Minibinder design against a single-stranded DNA-binding protein

The target is a single-stranded DNA-binding protein from Bacteroidota.

Target sequence: MKIKVEEGLDKPFLTDGRHTVEITQIDEGTSEYKGIPYFACRMENEEGFVTQRFYSSPAGMPIILNLCQAAGVKVSADDELDTNKLKGKQVSIEVGDYTYNDPETGNERTLKQASNFEPVR

Starting binder sequence: SILDEIANAKSIKELFRLMVQYVRQVEKNGSGKSLSEIIDELKSAALRALERNADYYSDKEVKLVKAIFDDAIDPELARQSIQGAHNYFANQ

The two are predicted to dock like this:
Amino acid sequence: MKIKVEEGLDKPFLTDGRHTVEITQIDEGTSEYKGIPYFACRMENEEGFVTQRFYSSPAGMPIILNLCQAAGVKVSADDELDTNKLKGKQVSIEVGDYTYNDPETGNERTLKQASNFEPVR
Amino acid sequence: SILDEIANAKSIKELFRLMVQYVRQVEKNGSGKSLSEIIDELKSAALRALERNADYYSDKEVKLVKAIFDDAIDPELARQSIQGAHNYFANQ
Repeated sequence: MKIKVEEGLDKPFLTDGRHTVEITQIDEGTSEYKGIPYFACRMENEEGFVTQRFYSSPAGMPIILNLCQAAGVKVSADDELDTNKLKGKQVSIEVGDYTYNDPETGNERTLKQASNFEPVR
Repeated sequence: SILDEIANAKSIKELFRLMVQYVRQVEKNGSGKSLSEIIDELKSAALRALERNADYYSDKEVKLVKAIFDDAIDPELARQSIQGAHNYFANQ
């Protein structure tokens, strides 16, 4: 007998540490608190996944540049990124905990984050 | 000290490399400093480098450094942006 055992139909989160992943899905939005534009990358391999937001703010830009360079995606001569070019790219990521105060509630929250991107080698 | 080296850095690549080095050193030593304190120290040193060695930094580079510290109200975002910038410039 085959039964559906996972609600949400998803993999576990990646464990802490360095992982080679593929960027499989990109979504766009605005942040809940200040309305800051972002795109979110689903980064996954056979072990699990993590979803990472990349804020289109001056402070977020170095992180986006690091991601693009690691993925082999060039930013155009007009300093424009077509985020769809990231889909299907492989990168090495560091997974760890990120702790912040939720600006809506003031409560401390901890999320899995992907950072410190490197080319796959 | 690494903070003194940061305050005298003469390239964007060296500036971010040293800042990442400082964060790693403080975290390894278990100094008891909060991330917010680490970021404040980095901000002070980096802004001093931009002032002392202004001729070594483009306007775009100056804006980048200031944005990391001025627009990142969350110290963890600043930390990750510093790491991202280091990775980017190290591979130029």

All structures and binding changes described here are computational predictions, unconfirmed by measurement.

Round 1. A72W+L77H is expected to help binding. In the binder, loop residue 72 only grazes target Ala59 as either alanine or tryptophan, and His77 in helix 5 rests on Ala59 as leucine did. The new contacts come from binder Ile73, which now meets target Ile36 and Tyr55. The loop may sit better, though neither substitution can be credited alone. This variant becomes the incumbent.

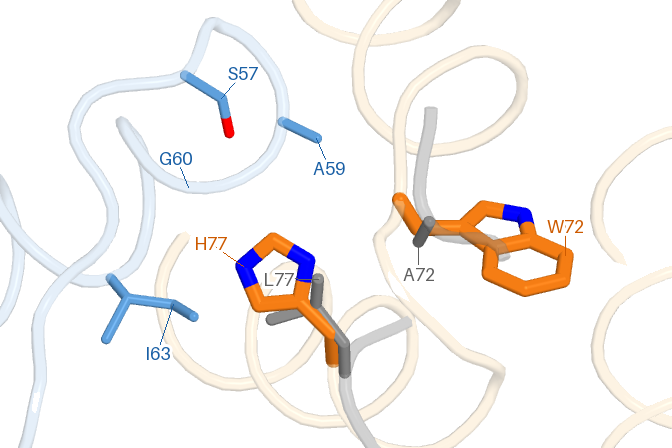
L77H and A72W near target Ser57, Ala59, Gly60 and Ile63, with old side chains gray, new ones orange and target residues blue. Dashes in these pictures mark polar contacts in a single prediction; the text follows the consensus of the predictions, so the two can differ.

Round 2. E76N is expected to make little difference. Like the glutamate it replaces in helix 5, asparagine lies against target Tyr98 and hydrogen-bonds to target Gln113, which suggests that a negative charge is unnecessary here. The incumbent stays.

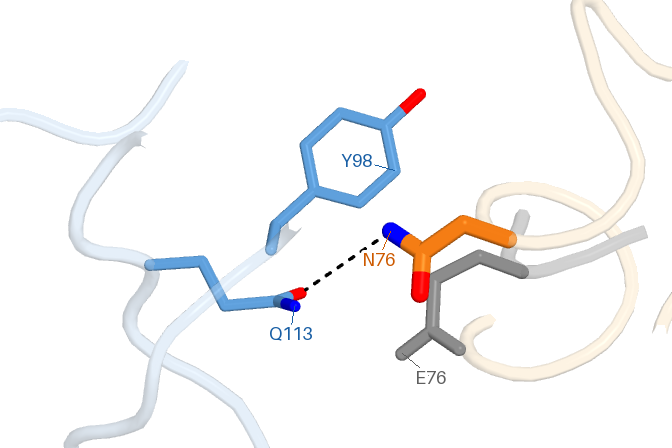
E76N beside target Tyr98 and Gln113.

Round 3. G84Q+Q92L is expected to hurt badly. Binder Gly84, in helix 5, lightly touches target Pro62 and Asn66, while the terminal Gln92 brushes target Gln69. The variant has no reliably placed complex. Glutamine may be too large for the space at 84, but its effect cannot be separated from the leucine's. Both are discarded.

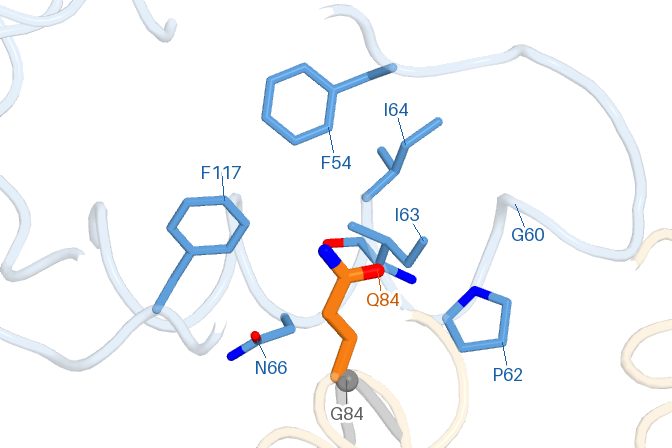
G84Q, overlaid on the incumbent's pose, near target Pro62, Ile63 and Asn66.

Round 4. Y88W+N91K is also expected to hurt greatly. In helix 5, Trp88 still covers target Leu65 and Gln69 but lacks the backbone hydrogen bond that Tyr88 makes to Gln69. Binder Lys91 presses against Gln69, which asparagine scarcely reached. The bulkier pair may shift this end of the helix unfavorably, and it is dropped.

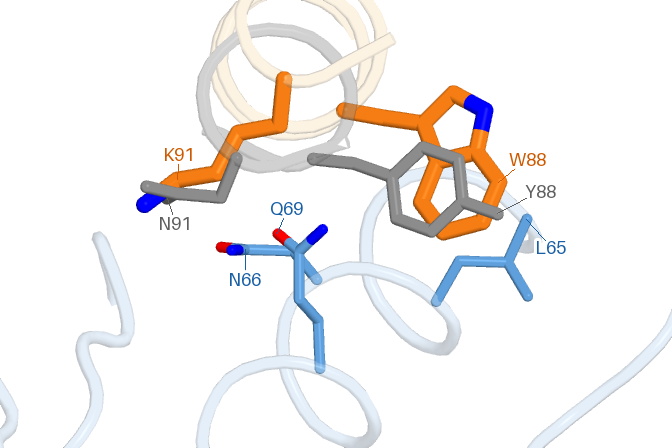
Y88W and N91K with target Leu65, Asn66 and Gln69.

Round 5. A67Y+D71M+S81F+N91Q is expected to hurt severely. In the incumbent, Ala67 of helix 4 sits on target Pro58, and Ser81 of helix 5 hydrogen-bonds to the target Ala59 backbone while touching Pro62 and Ile63. Binder Asp71 and Asn91 make only glancing contact. The variant's position on the target is uncertain. Aromatic rings at two close-fitting sites could cause crowding, although any of the substitutions may contribute. None is kept.

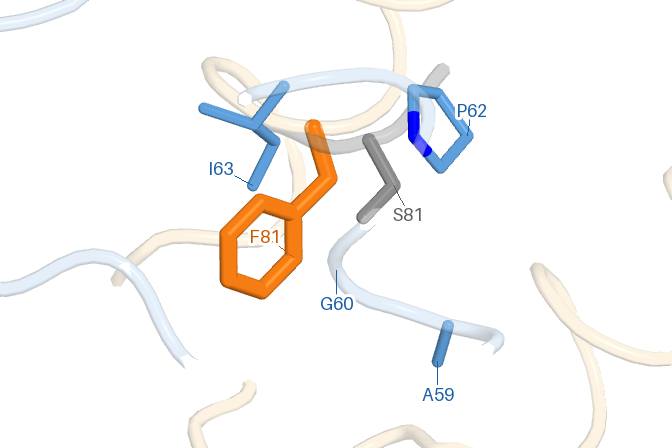
S81F, overlaid on the incumbent's pose, near target Ala59, Gly60, Pro62 and Ile63.

Round 6. L64M is expected to help. Both side chains reach from helix 4 to target Pro62, so the contacts alone do not explain the gain. Methionine, unbranched and flexible, may fit the nonpolar proline ring more closely. The variant becomes the incumbent.

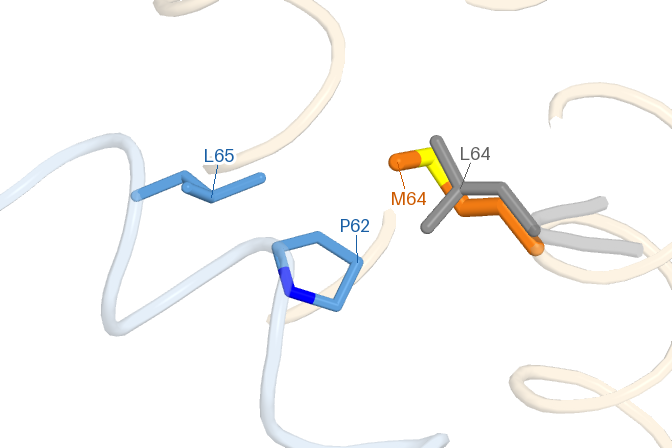
L64M beside target Pro62 and Leu65.

Round 7. I73P+E76N+S81A+G84A is expected to hurt. Proline at binder loop position 73 gives up target Ile36 and Tyr55, and Asn76 keeps target Tyr98 but misses Gln113. Binder Ala81 retains only target Ile63, while Ala84 gains Ile63 and Asn66. Neighbors adjust too: binder Trp72 reaches target Tyr55, binder Gln80 leaves Ile63 and moves its hydrogen bond from target Ser115 to Gln113, and binder Asn87 loses its bond to Asn66. The cause is not isolated, and the incumbent stands.

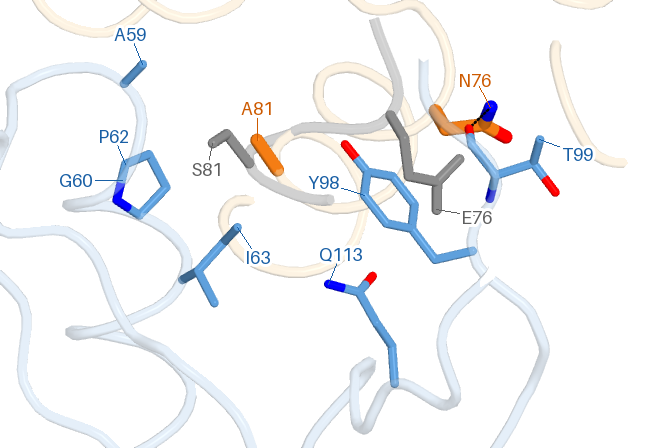
S81A and E76N with target Ala59, Pro62, Ile63, Tyr98 and Gln113.

Round 8. S81A alone is expected to leave binding about the same. Alanine still touches target Ile63 but forfeits Pro62 and the hydrogen bond to the Ala59 backbone. The serine hydroxyl therefore seems dispensable, and its removal alone is unlikely to explain round 7. The incumbent keeps Ser81.

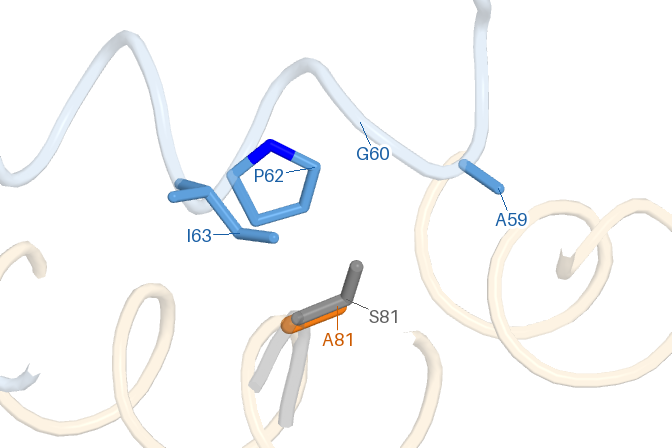
S81A near target Ala59, Gly60, Pro62 and Ile63.

Round 9. I12V is expected to hurt sharply. Neither residue, in helix 2, makes lasting contact with the target. Yet binder Met64 leaves target Pro62, binder Asp74 stops packing against target Tyr98, and binder Glu76 loses its bond to target Gln113, while binder Asp71 engages target Ser57, Pro58 and Ala59. Removing a methyl group may alter the binder's internal packing and thus its binding face. Ile12 stays.

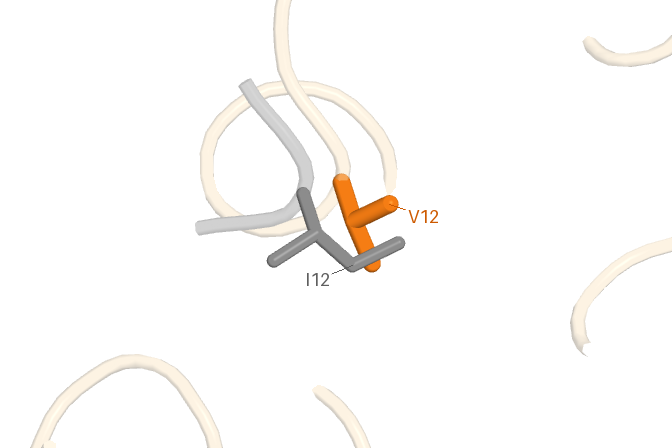
I12V, with no target residue close enough to be drawn.

Round 10. I68Y is expected to hurt a great deal. From helix 4, tyrosine keeps isoleucine's contact with target Pro62 and adds Pro58, and binder Asp71 again engages target residues 57 to 59. However, binder Met64, Ala67 and Ile73 lose target Pro62, Pro58 and Ile36, respectively. The ring probably pushes its neighbors off the surface, and the substitution is rejected.

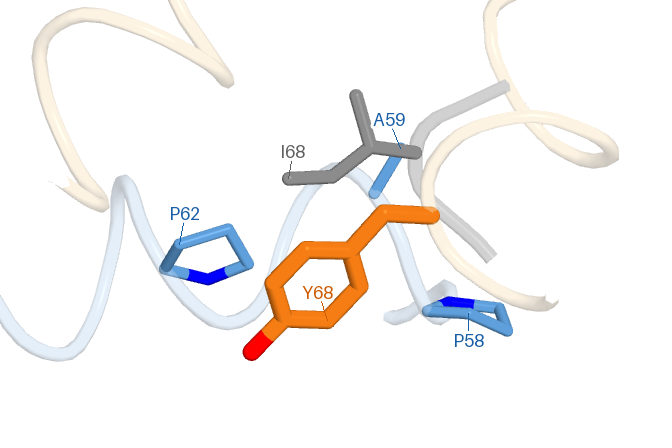
I68Y against target Pro58, Ala59 and Pro62.

Round 11. E76N, now in the Met64 background, is again expected to be neutral. Asparagine preserves the contact with target Tyr98 and the hydrogen bond to target Gln113. Binder Asp74 no longer packs against Tyr98, at no evident cost. The incumbent is unchanged.

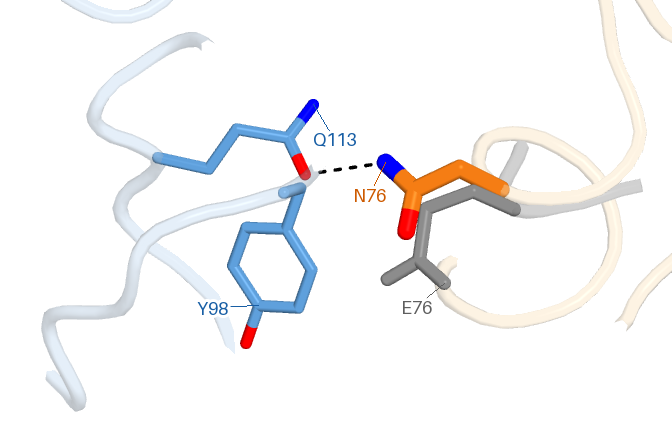
E76N with target Tyr98 and Gln113.

Round 12. Little change is expected from E76Q. Glutamine keeps the same target partners, Tyr98 and Gln113, and binder Gln80 now also touches and hydrogen-bonds to Gln113. Position 76 appears to accept an acid or an amide of either length. The substitution is not adopted.

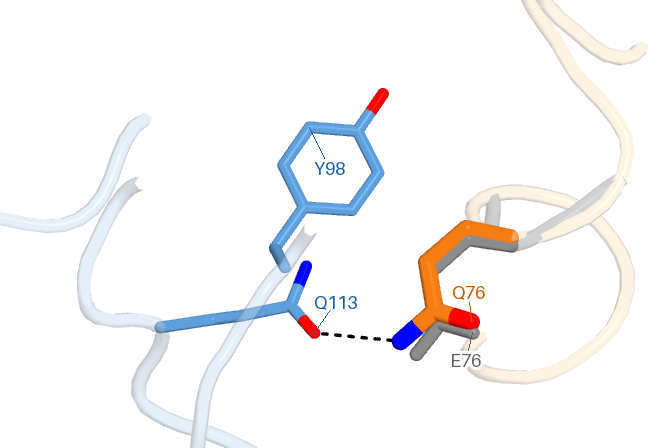
E76Q with target Tyr98 and Gln113.

Round 13. I2T+W72S+E76N+Q80M is expected to help. Binder Thr2, in helix 1, stays clear of the target, Ser72 skims target Ala59 as tryptophan did, and Asn76 holds target Tyr98 and Gln113. In helix 5, Met80 keeps target Ile63 and replaces glutamine's hydrogen bond to Ser115 with packing. Binder His77 moves from Ala59 to Tyr98, and binder Ile73 releases target Ile36. Methionine beside the nonpolar Ile63 is a plausible source of the gain, but it is not tested alone. All four substitutions enter the new incumbent.

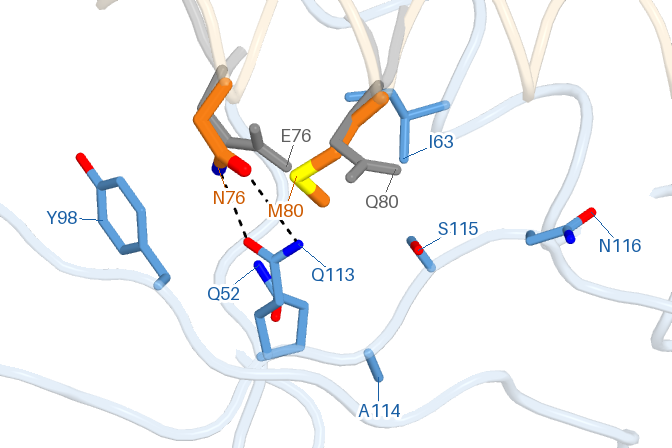
Q80M and E76N with target Ile63, Tyr98, Gln113 and Ser115.

Round 14. S81V+N87V is expected to hurt considerably. In helix 5, Val81 touches target Pro62 and Ile63 without bonding to Ala59. Val87 still meets target Asn66 but cannot make asparagine's hydrogen bonds to Asn66, Asn116 and the Phe117 backbone. Binder Asn76 and His77 also lose target Gln113 and Tyr98, respectively. Since alanine is tolerated at 81, the lost bonds at 87 or valine's branched shape are likelier causes than the missing hydroxyl. The pair is discarded.

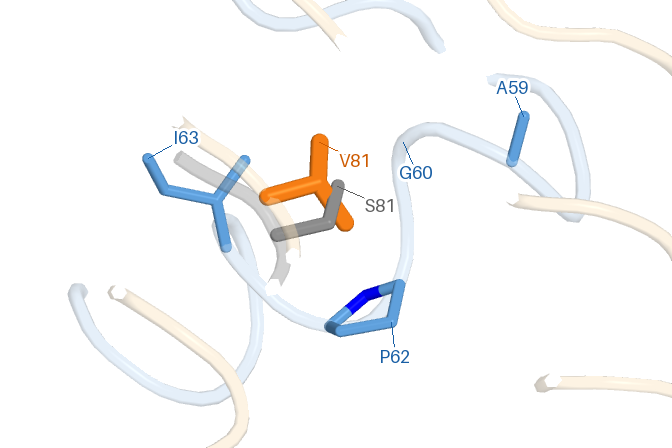
S81V near target Ala59, Gly60, Pro62 and Ile63.

Round 15. M64A+N76D+N87T+Y88M is expected to hurt heavily. The replaced binder residues span the interface: Met64 on target Pro62, Asn76 at Tyr98 and Gln113, Asn87 among Asn66, Asn116 and Phe117, and Tyr88 on Leu65 and Gln69. No dependable binding arrangement emerges, perhaps because several supports weaken at once. The incumbent remains.

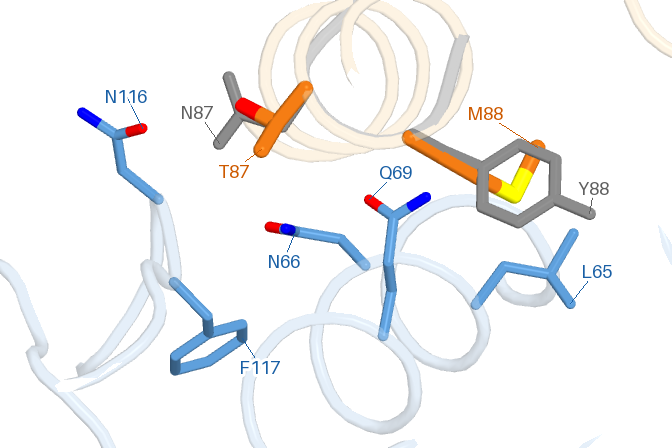
N87T and Y88M, overlaid on the incumbent's pose, near target Leu65, Asn66, Gln69, Asn116 and Phe117.

Round 16. M64E+Y88E is expected to hurt markedly. Binder Met64 covers target Pro62 and binder Tyr88 covers target Leu65 and Gln69, whereas the variant cannot be placed with confidence. Burying carboxylates against proline and leucine is probably costly, although the share of each site is unknown. Neither substitution is retained.

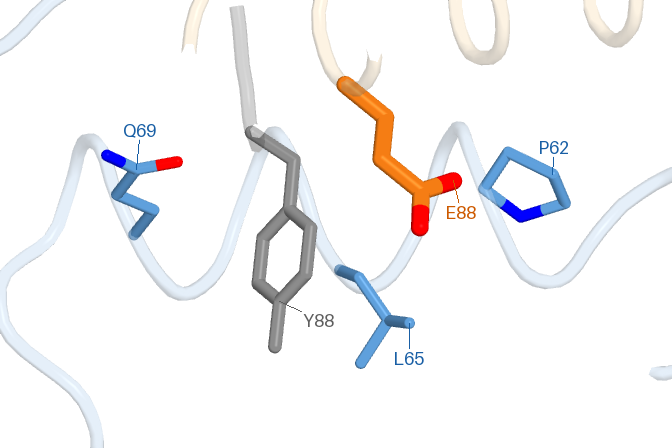
Y88E near target Pro62, Leu65 and Gln69.

Round 17. Q83H+A85N is expected to hurt substantially. In helix 5, Gln83 touches and hydrogen-bonds to target Asn116, while Ala85 just reaches target Pro62. The variant's pose is unresolved. Histidine may fail to reproduce the amide's bond, or asparagine may disturb the helix. The incumbent is kept.

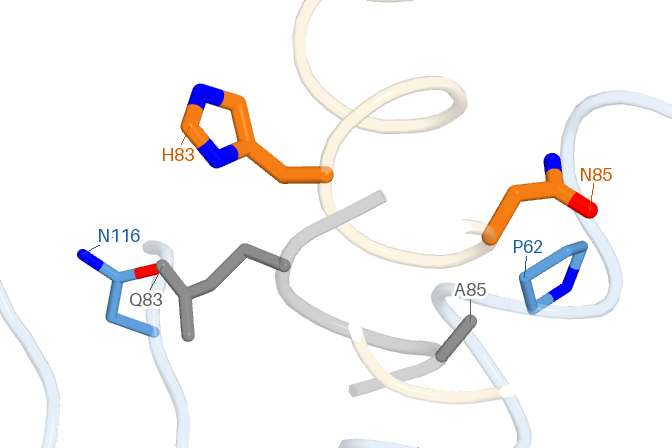
Q83H and A85N near target Pro62 and Asn116.

The best design is the incumbent from round 13, which differs from the start by I2T+L64M+A72S+E76N+L77H+Q80M. It is predicted to bind far better than the starting design, with a confidently modelled interface.

Final binder sequence: STLDEIANAKSIKELFRLMVQYVRQVEKNGSGKSLSEIIDELKSAALRALERNADYYSDKEVKMVKAIFDDSIDPNHARMSIQGAHNYFANQ

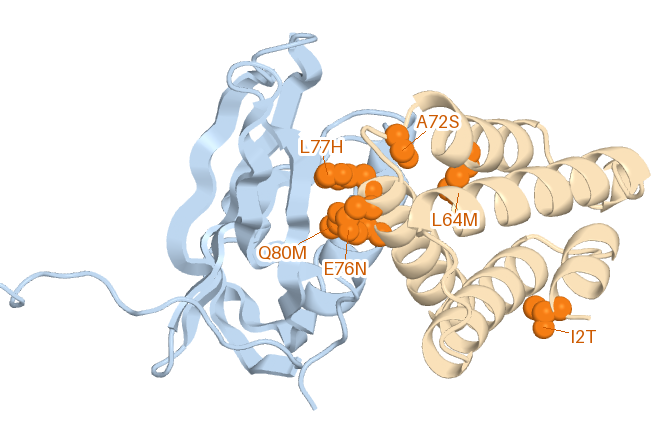
The final complex, with the target pale blue, the binder pale orange and side chains that differ from the start as orange spheres.

The predictions favor a close, mostly nonpolar fit over the target helix bearing Pro58, Pro62 and Ile63. On the binder, that means methionine over leucine at 64, isoleucine over tyrosine at 68, and serine or alanine at 81. Ala67, Met80 and Gly84 line the same patch, and Tyr88 covers target Leu65 and Gln69, though none of these is tested singly.

Around this patch, the favored design is largely polar. Binder Asp74, His77 and residue 76 meet target Tyr98, and 76 bonds to Gln113 whether it is glutamate, glutamine or asparagine. Binder Gln83 and Asn87 offer amides to target Asn116, with Asn87 also reaching Asn66 and the Phe117 backbone. Binder Lys60 forms a salt bridge with target Asp79, and binder Ile73 adds a nonpolar contact with Tyr55.

The predictions argue most directly against tyrosine at binder position 68 and against shortening Ile12, despite its lack of target contact. Combined substitutions also suggest avoiding bulk at 67, 81 and 84, negative charge at 64 and 88, and the replacement of Gln83, Asn87 or Tyr88.